Designing a nanobody against a Mycenaceae antifreeze protein

A surface that mixes small polar residues with exposed hydrocarbon poses two chemical problems at once. A binder has to cover the nonpolar side chains, and it has to replace the hydrogen bonds that nearby hydroxyl and backbone groups would otherwise make with water. The site considered here, on an antifreeze protein from the fungal family Mycenaceae, was such a surface: short helices and loops carrying serines, alanines, leucines and a tyrosine, with no charged side chain among them. The binder was a 113-residue nanobody.

Target sequence: MALNLNYAANTYLAVTLPASSSYLQAPASLGLLHPGVAHVGQVGAMADVQLVSVPKDEWEVSEAKRAEILAAFKAVGRVDVQEPKQRAKRGGDEL

Starting nanobody: QVQLQESGGGLVQAGGSLRLSCAASGNISAIYVMGWYRQAPGKEREFVAAINRGGKTVYADSVKGRFTISRDNAKNTVYLQMNSLKPEDTAVYYCASLIVSYWGQGTQVTVSS

This is the structural model for those sequences.
């Protein structure tokens, strides 16, 4: 149920797969879509929503690198970049 | 456009081996992840194995240790080495691009007891 995430080392993408997706039978194959990306697991109880990790070093290289990574996953499903709760709290400046 | 041509299917006795080949053509990004699926009569198509251009692989549990996927990037060809074949491996085997969700015509593998 709960995934143990490390936002200091990674950015995470939630990939929502359509019902016809070939990845529903092979979600671990999502880790093959880009160098450095790893399949993490199912998000909650929904089998069609899968989490992948991207090393922060790769994600923060450039806007072009981020777009390249997103395009690879957007080709196979809806992609939502995951926001860490601690970063949202710190980004409020009580800062 | 991606084109996929499977070969290597046939009839083999249980315990035997076959090697499937898939010659691919198309944009390098469209063939970045390639793999094999199979469909036995009366069953849904199921995943067998996949490989990316860097050589990282994923296998279905039912074939781990018996099947090996590999690729030759210079020839744009993906291989499935199938060892210790069982009658339950009998199926049409489809080469696929997992980037564009495109499937070849399939090649029949029949494993007799």
């Amino acid at each position: 149920m709960a995934l143990n995430l490390n936002y200091a080392a990674n950015t995470y993408l939630a990939v929502t797969l359509p019902a016809s997706s070939s990845y529903l039978q092979a979600p671990a194959s999502l880790g093959l879509l880009h160098p450095g990306v790893a399949h993490v697991g199912q998000v909650g109880a929904m089998a069609d929503v899968q989490l992948v990790s991207v090393p922060k070093d790769e994600w923060e290289v450039s806007e072009a690198k981020r777009a390249e990574i997103l395009a690879a996953f957007k080709a196979v499903g809806r992609v939502d970049v995951q926001e860490p709760k601690q970063r949202a709290k710190r980004g409020g400046d009580e800062l | 456009q991606v084109q996929l041509q499977e070969s290597g299917g046939g009839l083999v006795q249980a315990g035997g081996s076959l090697r499937l080949s898939c010659a691919a053509s198309g944009n390098i990004s469209a063939i970045y992840v390639m793999g094999w699926y199979r469909q036995a009569p009366g069953k849904e198509r199921e995943f067998v194995a996949a490989i990316n251009r860097g050589g990282k692989t994923v296998y279905a549990d039912s074939v781990k240790g018996r099947f090996t996927i590999s690729r030759d990037n210079a020839k744009n060809t993906v291989y499935l080495q199938m060892n210790s074949l069982k009658p339950e491996d009998t199926a049409v085997y489809y080469c696929a691009s997992l980037i564009v969700s495109y499937w070849g015509q399939g090649t029949q593998v029949t494993v007799s007891s």

All structures and binding effects described here were predicted by computation, and none was measured. Residues are numbered sequentially along each chain, without an antibody numbering scheme.

In the starting model, the binder's Y32 and V33 in CDR1 lay against the target's L33. The target's L32 was surrounded by binder residues V33, N52, K56 and V58, with N52 also hydrogen bonding to its backbone. In CDR3, L98 rested on the target's Y23 and formed a backbone hydrogen bond to it. From the framework, Y37 and W103 met the target's S22, and F47 met its A26. Each trial made one substitution in the nanobody and was compared with the incumbent, the best design up to that point.

Trial 1. V58E, in CDR2, was predicted to bind better. The valine had packed against the target's A28 and L32, and the glutamate touched the same pair, so the contacts alone did not explain the gain. One possibility is that glutamate's methylene groups preserved the packing while its carboxylate stayed in water at the edge of the interface. This design became the incumbent.

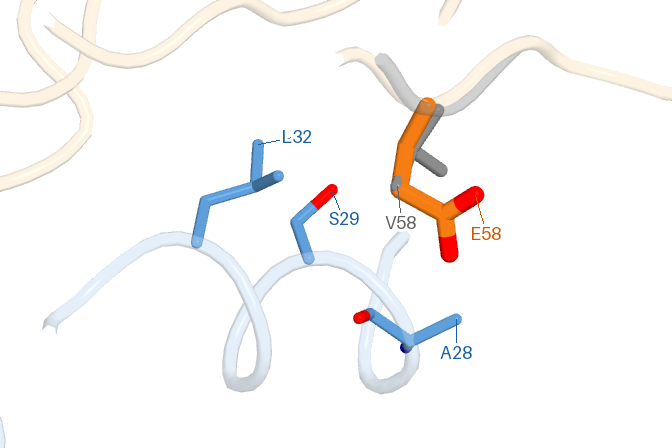
V58E beside target residues A28, S29 and L32, with the old side chain in gray, the new one in orange and the target's residues in blue. Only one of the repeated predictions is pictured each time, with dashes for its possible hydrogen bonds; a bond that most other predictions lack is treated as absent in the text.

Trial 2. S101H, in CDR3, had a negative predicted effect. The serine had hydrogen bonded to both the backbone and the side chain of the target's S22. Histidine kept the side-chain bond and leaned on the target's S21 and Y23, but it gave up the backbone bond, and the binder's F47 lost a contact with the target's Q25. The ring may have been too bulky to sit where the small hydroxyl had. Serine was retained.

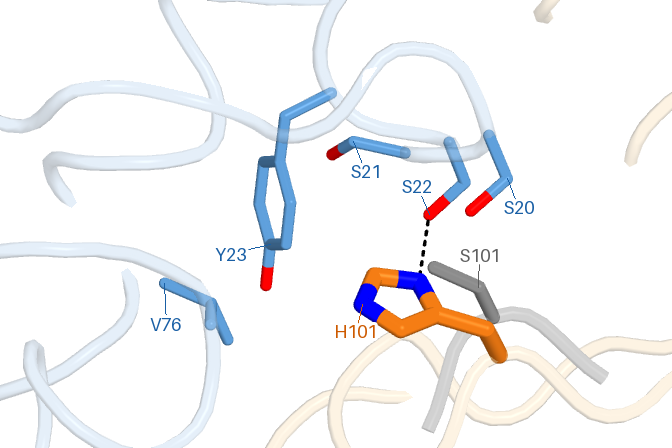
S101H with target residues S20, S21, S22, Y23 and V76.

Trial 3. With S97T, also in CDR3, the nanobody was predicted to bind worse. The serine had only grazed the target's S22, and threonine made no stable contact. The larger changes were elsewhere: the binder's S101 lost its bond to the backbone of the target's S22, W103 came away from that same serine, and F47 left the target's Q25. The added methyl group probably disturbed the base of the loop, and the substitution was dropped.

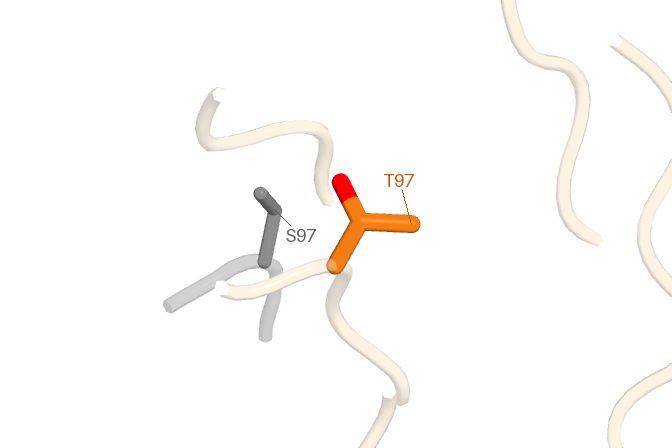
S97T, with no target residue near enough to be drawn.

Trial 4. L98D, in CDR3, was predicted to bind far worse. Leucine had lain against the target's Y23 while its backbone hydrogen bonded to that residue. With aspartate, no reliable bound arrangement emerged, so there were no new contacts to examine. A likely reason is that a short, charged side chain is costly to strip of water and is a poor replacement for hydrocarbon against an aromatic ring. The incumbent kept its leucine.

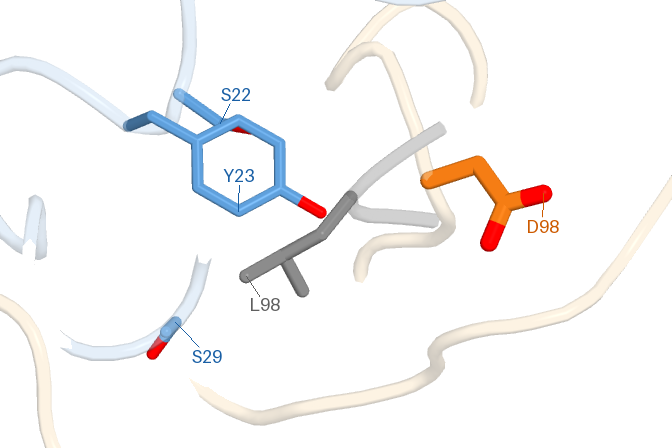
L98D laid onto the earlier design's pose, with target residues S22, Y23 and S29.

Trial 5. For Y32W, in CDR1, the predicted effect was negative. Tyrosine had packed against the target's L33, whereas tryptophan only brushed the target's L32 and L33. The contact between the binder's F47 and the target's Q25 also disappeared. A larger aromatic group helps only if it can lie close to its partner, and the indole apparently could not. Tyrosine stayed.

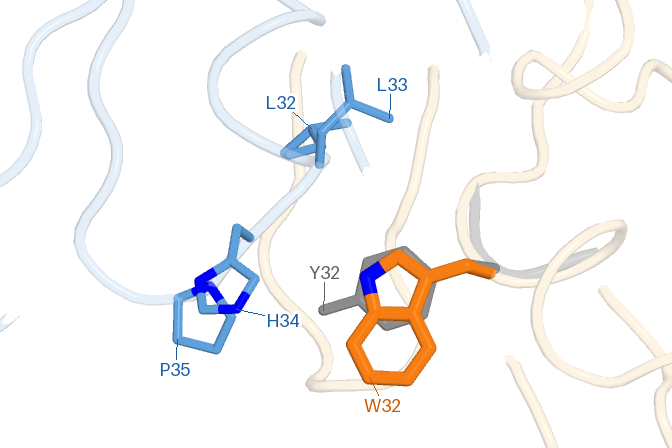
Y32W with target residues L32, L33, H34 and P35.

Trial 6. I31L, in CDR1, was predicted to bind better. Neither isomer made a lasting contact with the target, but the backbone of the binder's L98 gained a hydrogen bond to the target's S22. The effect was presumably indirect: moving the branch point away from the backbone may have let CDR1 and the neighboring CDR3 settle differently. The new incumbent carried V58E + I31L.

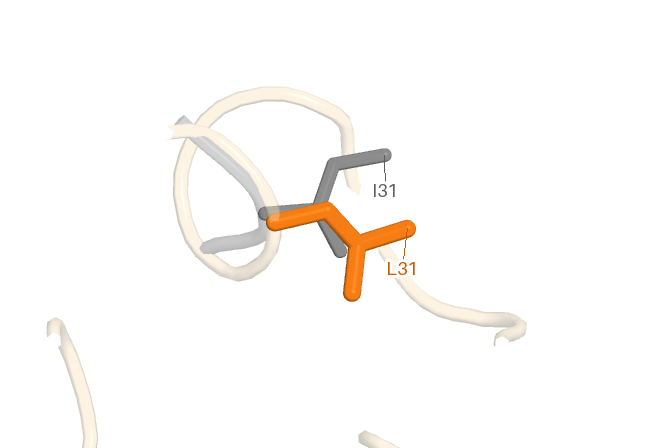
I31L, with no target residue close enough to appear.

Trial 7. The S101N variant was predicted to bind worse. In the incumbent, this CDR3 serine touched the target's S21 and bonded to the backbone of its S22. Asparagine bonded to the target's S20 and S22 backbones and to the S22 side chain, and the binder's R45 gained a backbone bond to the target's Q25. Against this, the packing on S21 was lost, as were the binder's L98 bond to S22 and F47 contact with Q25. The larger side chain seems to have gained its hydrogen bonds at its neighbors' expense, and it was not kept.

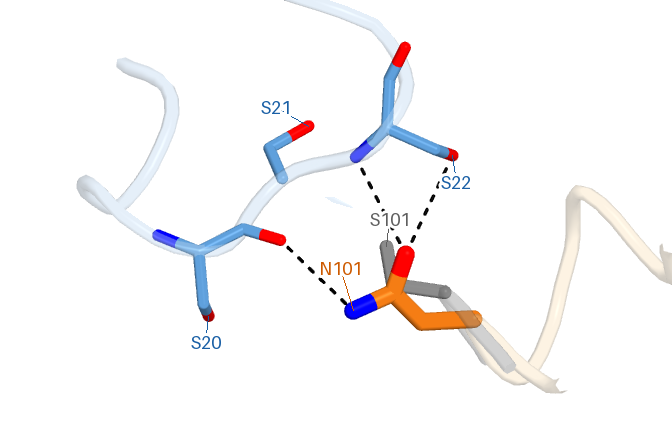
S101N with target residues S20, S21 and S22.

Trial 8. V33S, in CDR1, had a strongly negative predicted effect. Serine still touched the target's L32, as valine had, but the surrounding interface rearranged. The binder's Y32 picked up the target's H34 and P35, and R45 formed a backbone bond to its Q25. Meanwhile the binder's Y37 and L98 lost their hydrogen bonds to the target's S22, and L98 no longer packed on Y23. Valine's two methyl groups probably seated the binder against the leucine in a way that a small hydroxyl could not. Valine remained.

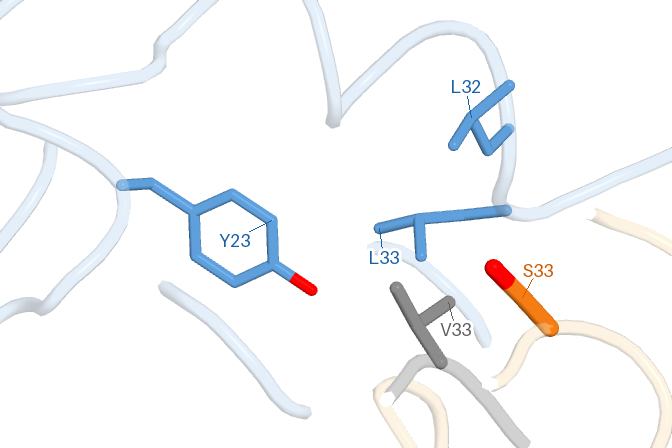
V33S with target residues Y23, L32 and L33.

Trial 9. I51Y, in CDR2, was predicted to bind much worse. Both residues made only glancing contact with the target's L32, and the one loss was between the binder's F47 and the target's Q25, which hardly accounted for so large an effect. This position usually points into the body of a nanobody, so tyrosine may have distorted the support for CDR2. The incumbent was unchanged.

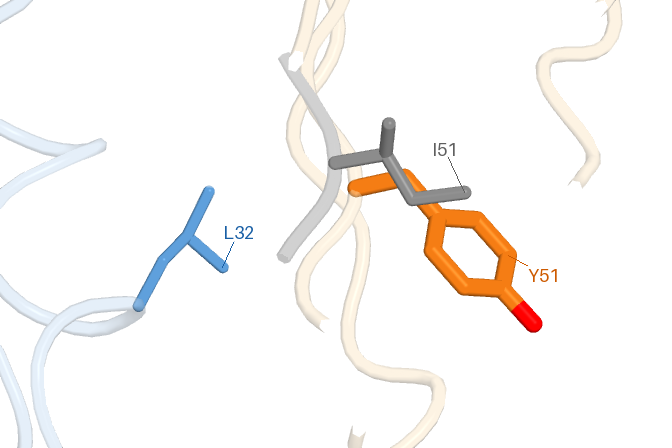
I51Y with target residue L32.

Trial 10. The predicted effect of E58I, in CDR2, was negative. In the incumbent, glutamate lay along the target's A28 and S29; isoleucine left both and packed on its L32 instead. Together with the original valine, this suggested that a branched hydrophobic residue suited this spot less well than a longer, flexible one with a polar tip. Glutamate was kept.

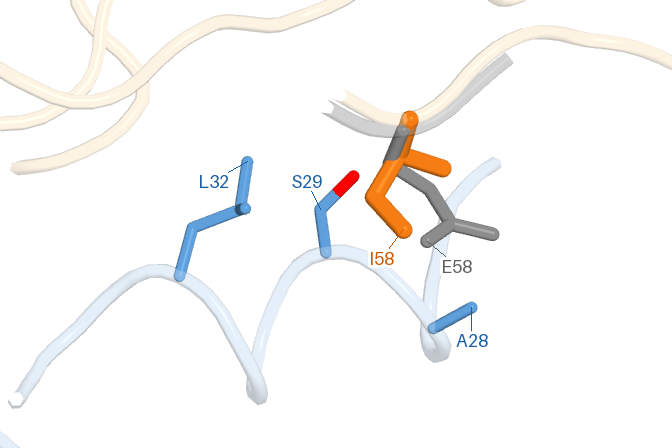
E58I with target residues A28, S29 and L32.

Trial 11. S101D was predicted to bind worse. Aspartate hydrogen bonded to the side chain of the target's S22, but it lacked serine's bond to that residue's backbone and its contact with the target's S21. The binder's L98 also lost its bond to S22. Aspartate is larger than serine, and its carboxylate cannot donate a hydrogen bond as a hydroxyl can; either difference could have mattered. The substitution was discarded.

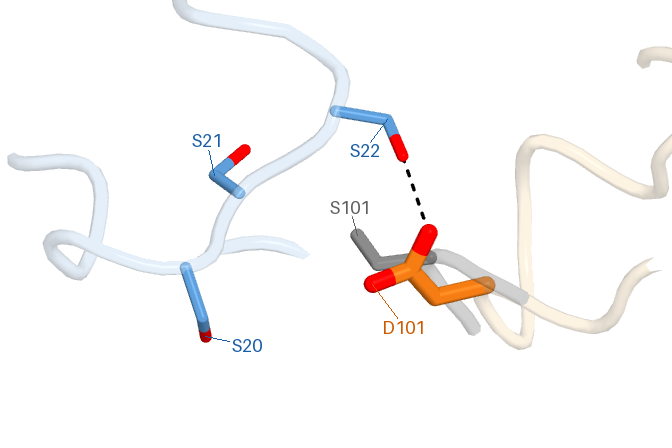
S101D with target residues S20, S21 and S22.

Trial 12. E58A produced a large negative predicted effect. Where glutamate had packed on the target's A28 and S29, alanine scarcely reached its S29 and L32. The binder's F47 contact with the target's Q25 and its L98 bond to the target's S22 were lost too. Alanine was apparently too short to fill the space, which supported the view that glutamate contributed through its reach along the target's helix. The incumbent stood.

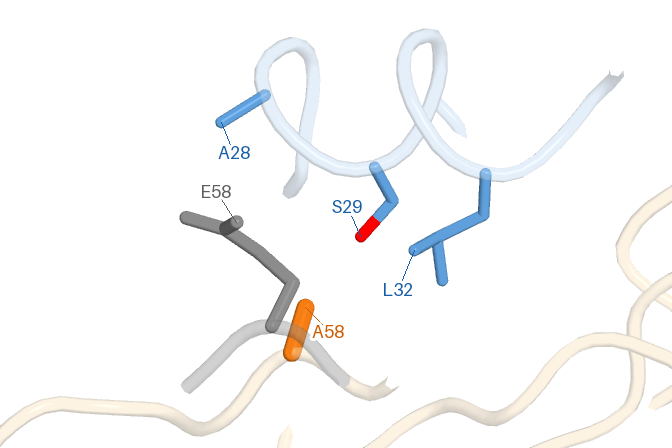
E58A with target residues A28, S29 and L32.

Trial 13. With S101T, the design was predicted to bind worse. Threonine bonded to the side chain of the target's S22, but serine's backbone bond and its packing on the target's S21 were gone. The binder's R45 gained a backbone bond to the target's Q25, while F47 lost Q25, and L98 and W103 lost their bond and packing, respectively, with S22. Since the hydroxyl was still present, the result implied that even one extra methyl group crowded this position. Serine stayed in place.

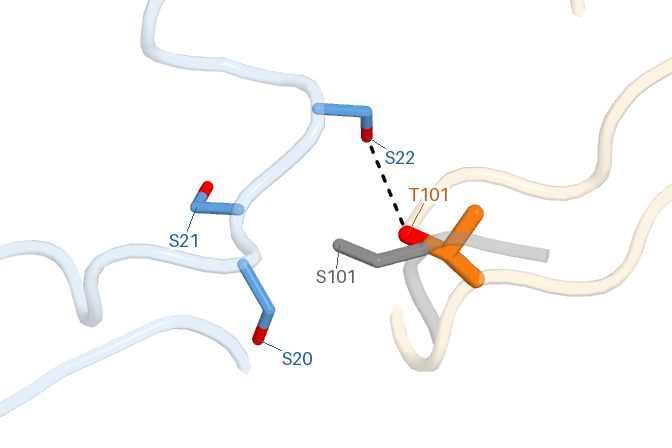
S101T with target residues S20, S21 and S22.

Trial 14. S101K was predicted to bind far worse. Serine's contacts with the target's S21 and S22 vanished, and lysine formed no persistent ones of its own. The binder's F47 lost the target's Q25, and L98 lost its bond to the target's S22. A long cationic side chain had no acidic partner here and probably turned toward the solvent, leaving serine's role unfilled. It was not carried forward.

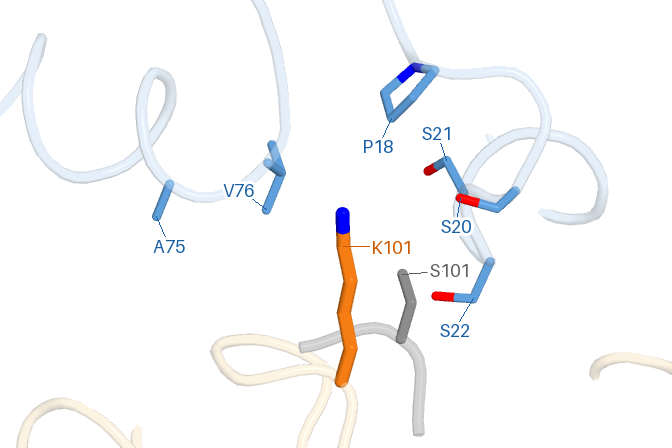
S101K with target residues P18, S20, S21, S22, A75 and V76.

Trial 15. S29F, in the binder's CDR1, had a positive predicted effect. The serine had made no steady contact, whereas phenylalanine reached the target's A75. The binder's I99 also began to pack against the target's L33 and V76, although L98 gave up its backbone bond to the target's Y23. The ring appeared to extend the interface over a further nonpolar patch, with enough new hydrophobic packing to outweigh the lost hydrogen bond. The incumbent now carried V58E + I31L + S29F.

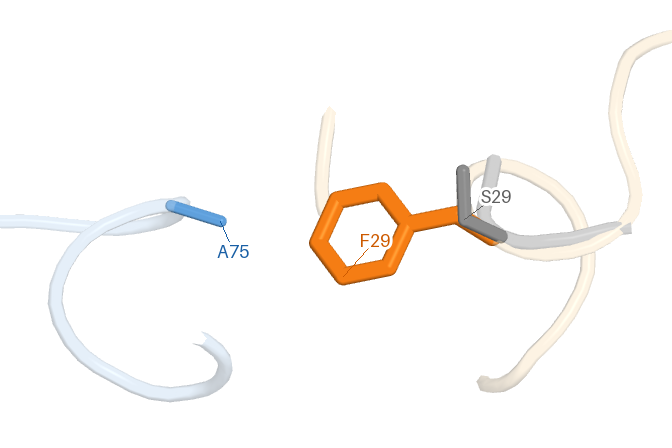
The binder's S29F with target residue A75.

Trial 16. A50V, at the start of CDR2, was predicted to bind much worse. Alanine had lain just within reach of the target's S29 and L32. Valine packed against both, but the binder's V33 lost its own contact with the target's L32. The extra bulk probably acted as a wedge, making new contacts while displacing a better-fitting one. Alanine was retained.

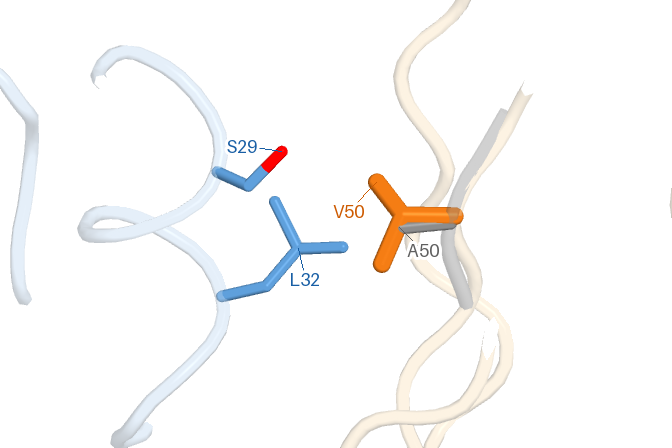
A50V with target residues S29 and L32.

Trial 17. S101N, now made in the incumbent containing F29, had a strongly negative predicted effect. Asparagine again bonded to the target's S20 and S22 backbones and the S22 side chain, while giving up serine's packing on S21. The binder's L98 lost its bond to the target's S22, and I99 came away from the target's L33 and V76. The penalty may have exceeded that in trial 7 because shifting CDR3 now also undid the packing of I99. Serine was kept.

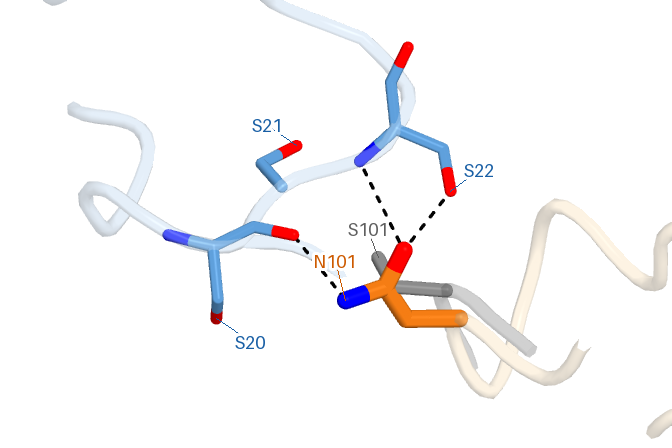
S101N in the design containing F29, with target residues S20, S21 and S22.

The best design overall was V58E + I31L + S29F, from trial 15. It was predicted to bind far better than the starting nanobody, and its interface was modelled with confidence.

Final nanobody: QVQLQESGGGLVQAGGSLRLSCAASGNIFALYVMGWYRQAPGKEREFVAAINRGGKTEYADSVKGRFTISRDNAKNTVYLQMNSLKPEDTAVYYCASLIVSYWGQGTQVTVSS

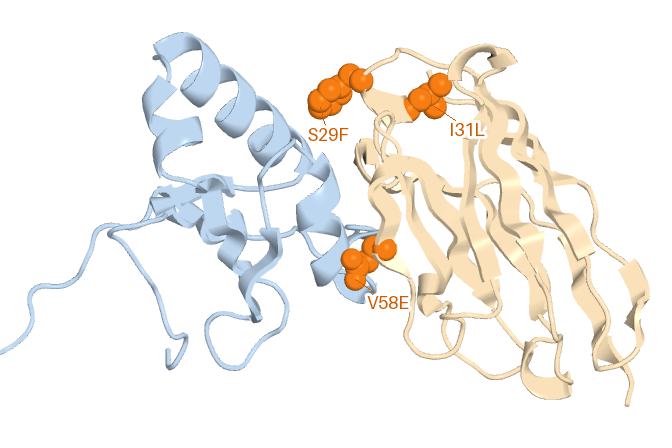
The whole final complex, with the target in pale blue, the binder in pale orange and the side chains that differ from the start as orange spheres.

The predictions favored a binder that covered the target's L32, L33 and Y23 with closely fitting nonpolar groups: valine at binder position 33, tyrosine rather than tryptophan at 32, and leucine at 98. They rewarded extending that cover to the target's A75 and V76 through the binder's F29 and I99, with leucine at 31 apparently helping indirectly. Beside the target's A28 and L32, binder position 58 did best with the long, polar-tipped glutamate. The binder's N52 and K56 also met the target's L32, and F47 met its Q25 and A26, although these positions were never varied.

Around the target's S22, the predictions favored a tight polar fit. The binder's Y37, the L98 backbone and S101 supplied the hydrogen bonds, with W103 packed alongside, and serine at 101 outperformed every larger residue tried, whether neutral or charged. The changes to avoid were added bulk at binder positions 50, 51, 97 and 101, a small polar residue at 33, an acidic one at 98, and shortening at 58. New contacts tended to be favorable when they widened the interface and left the existing packing largely in place.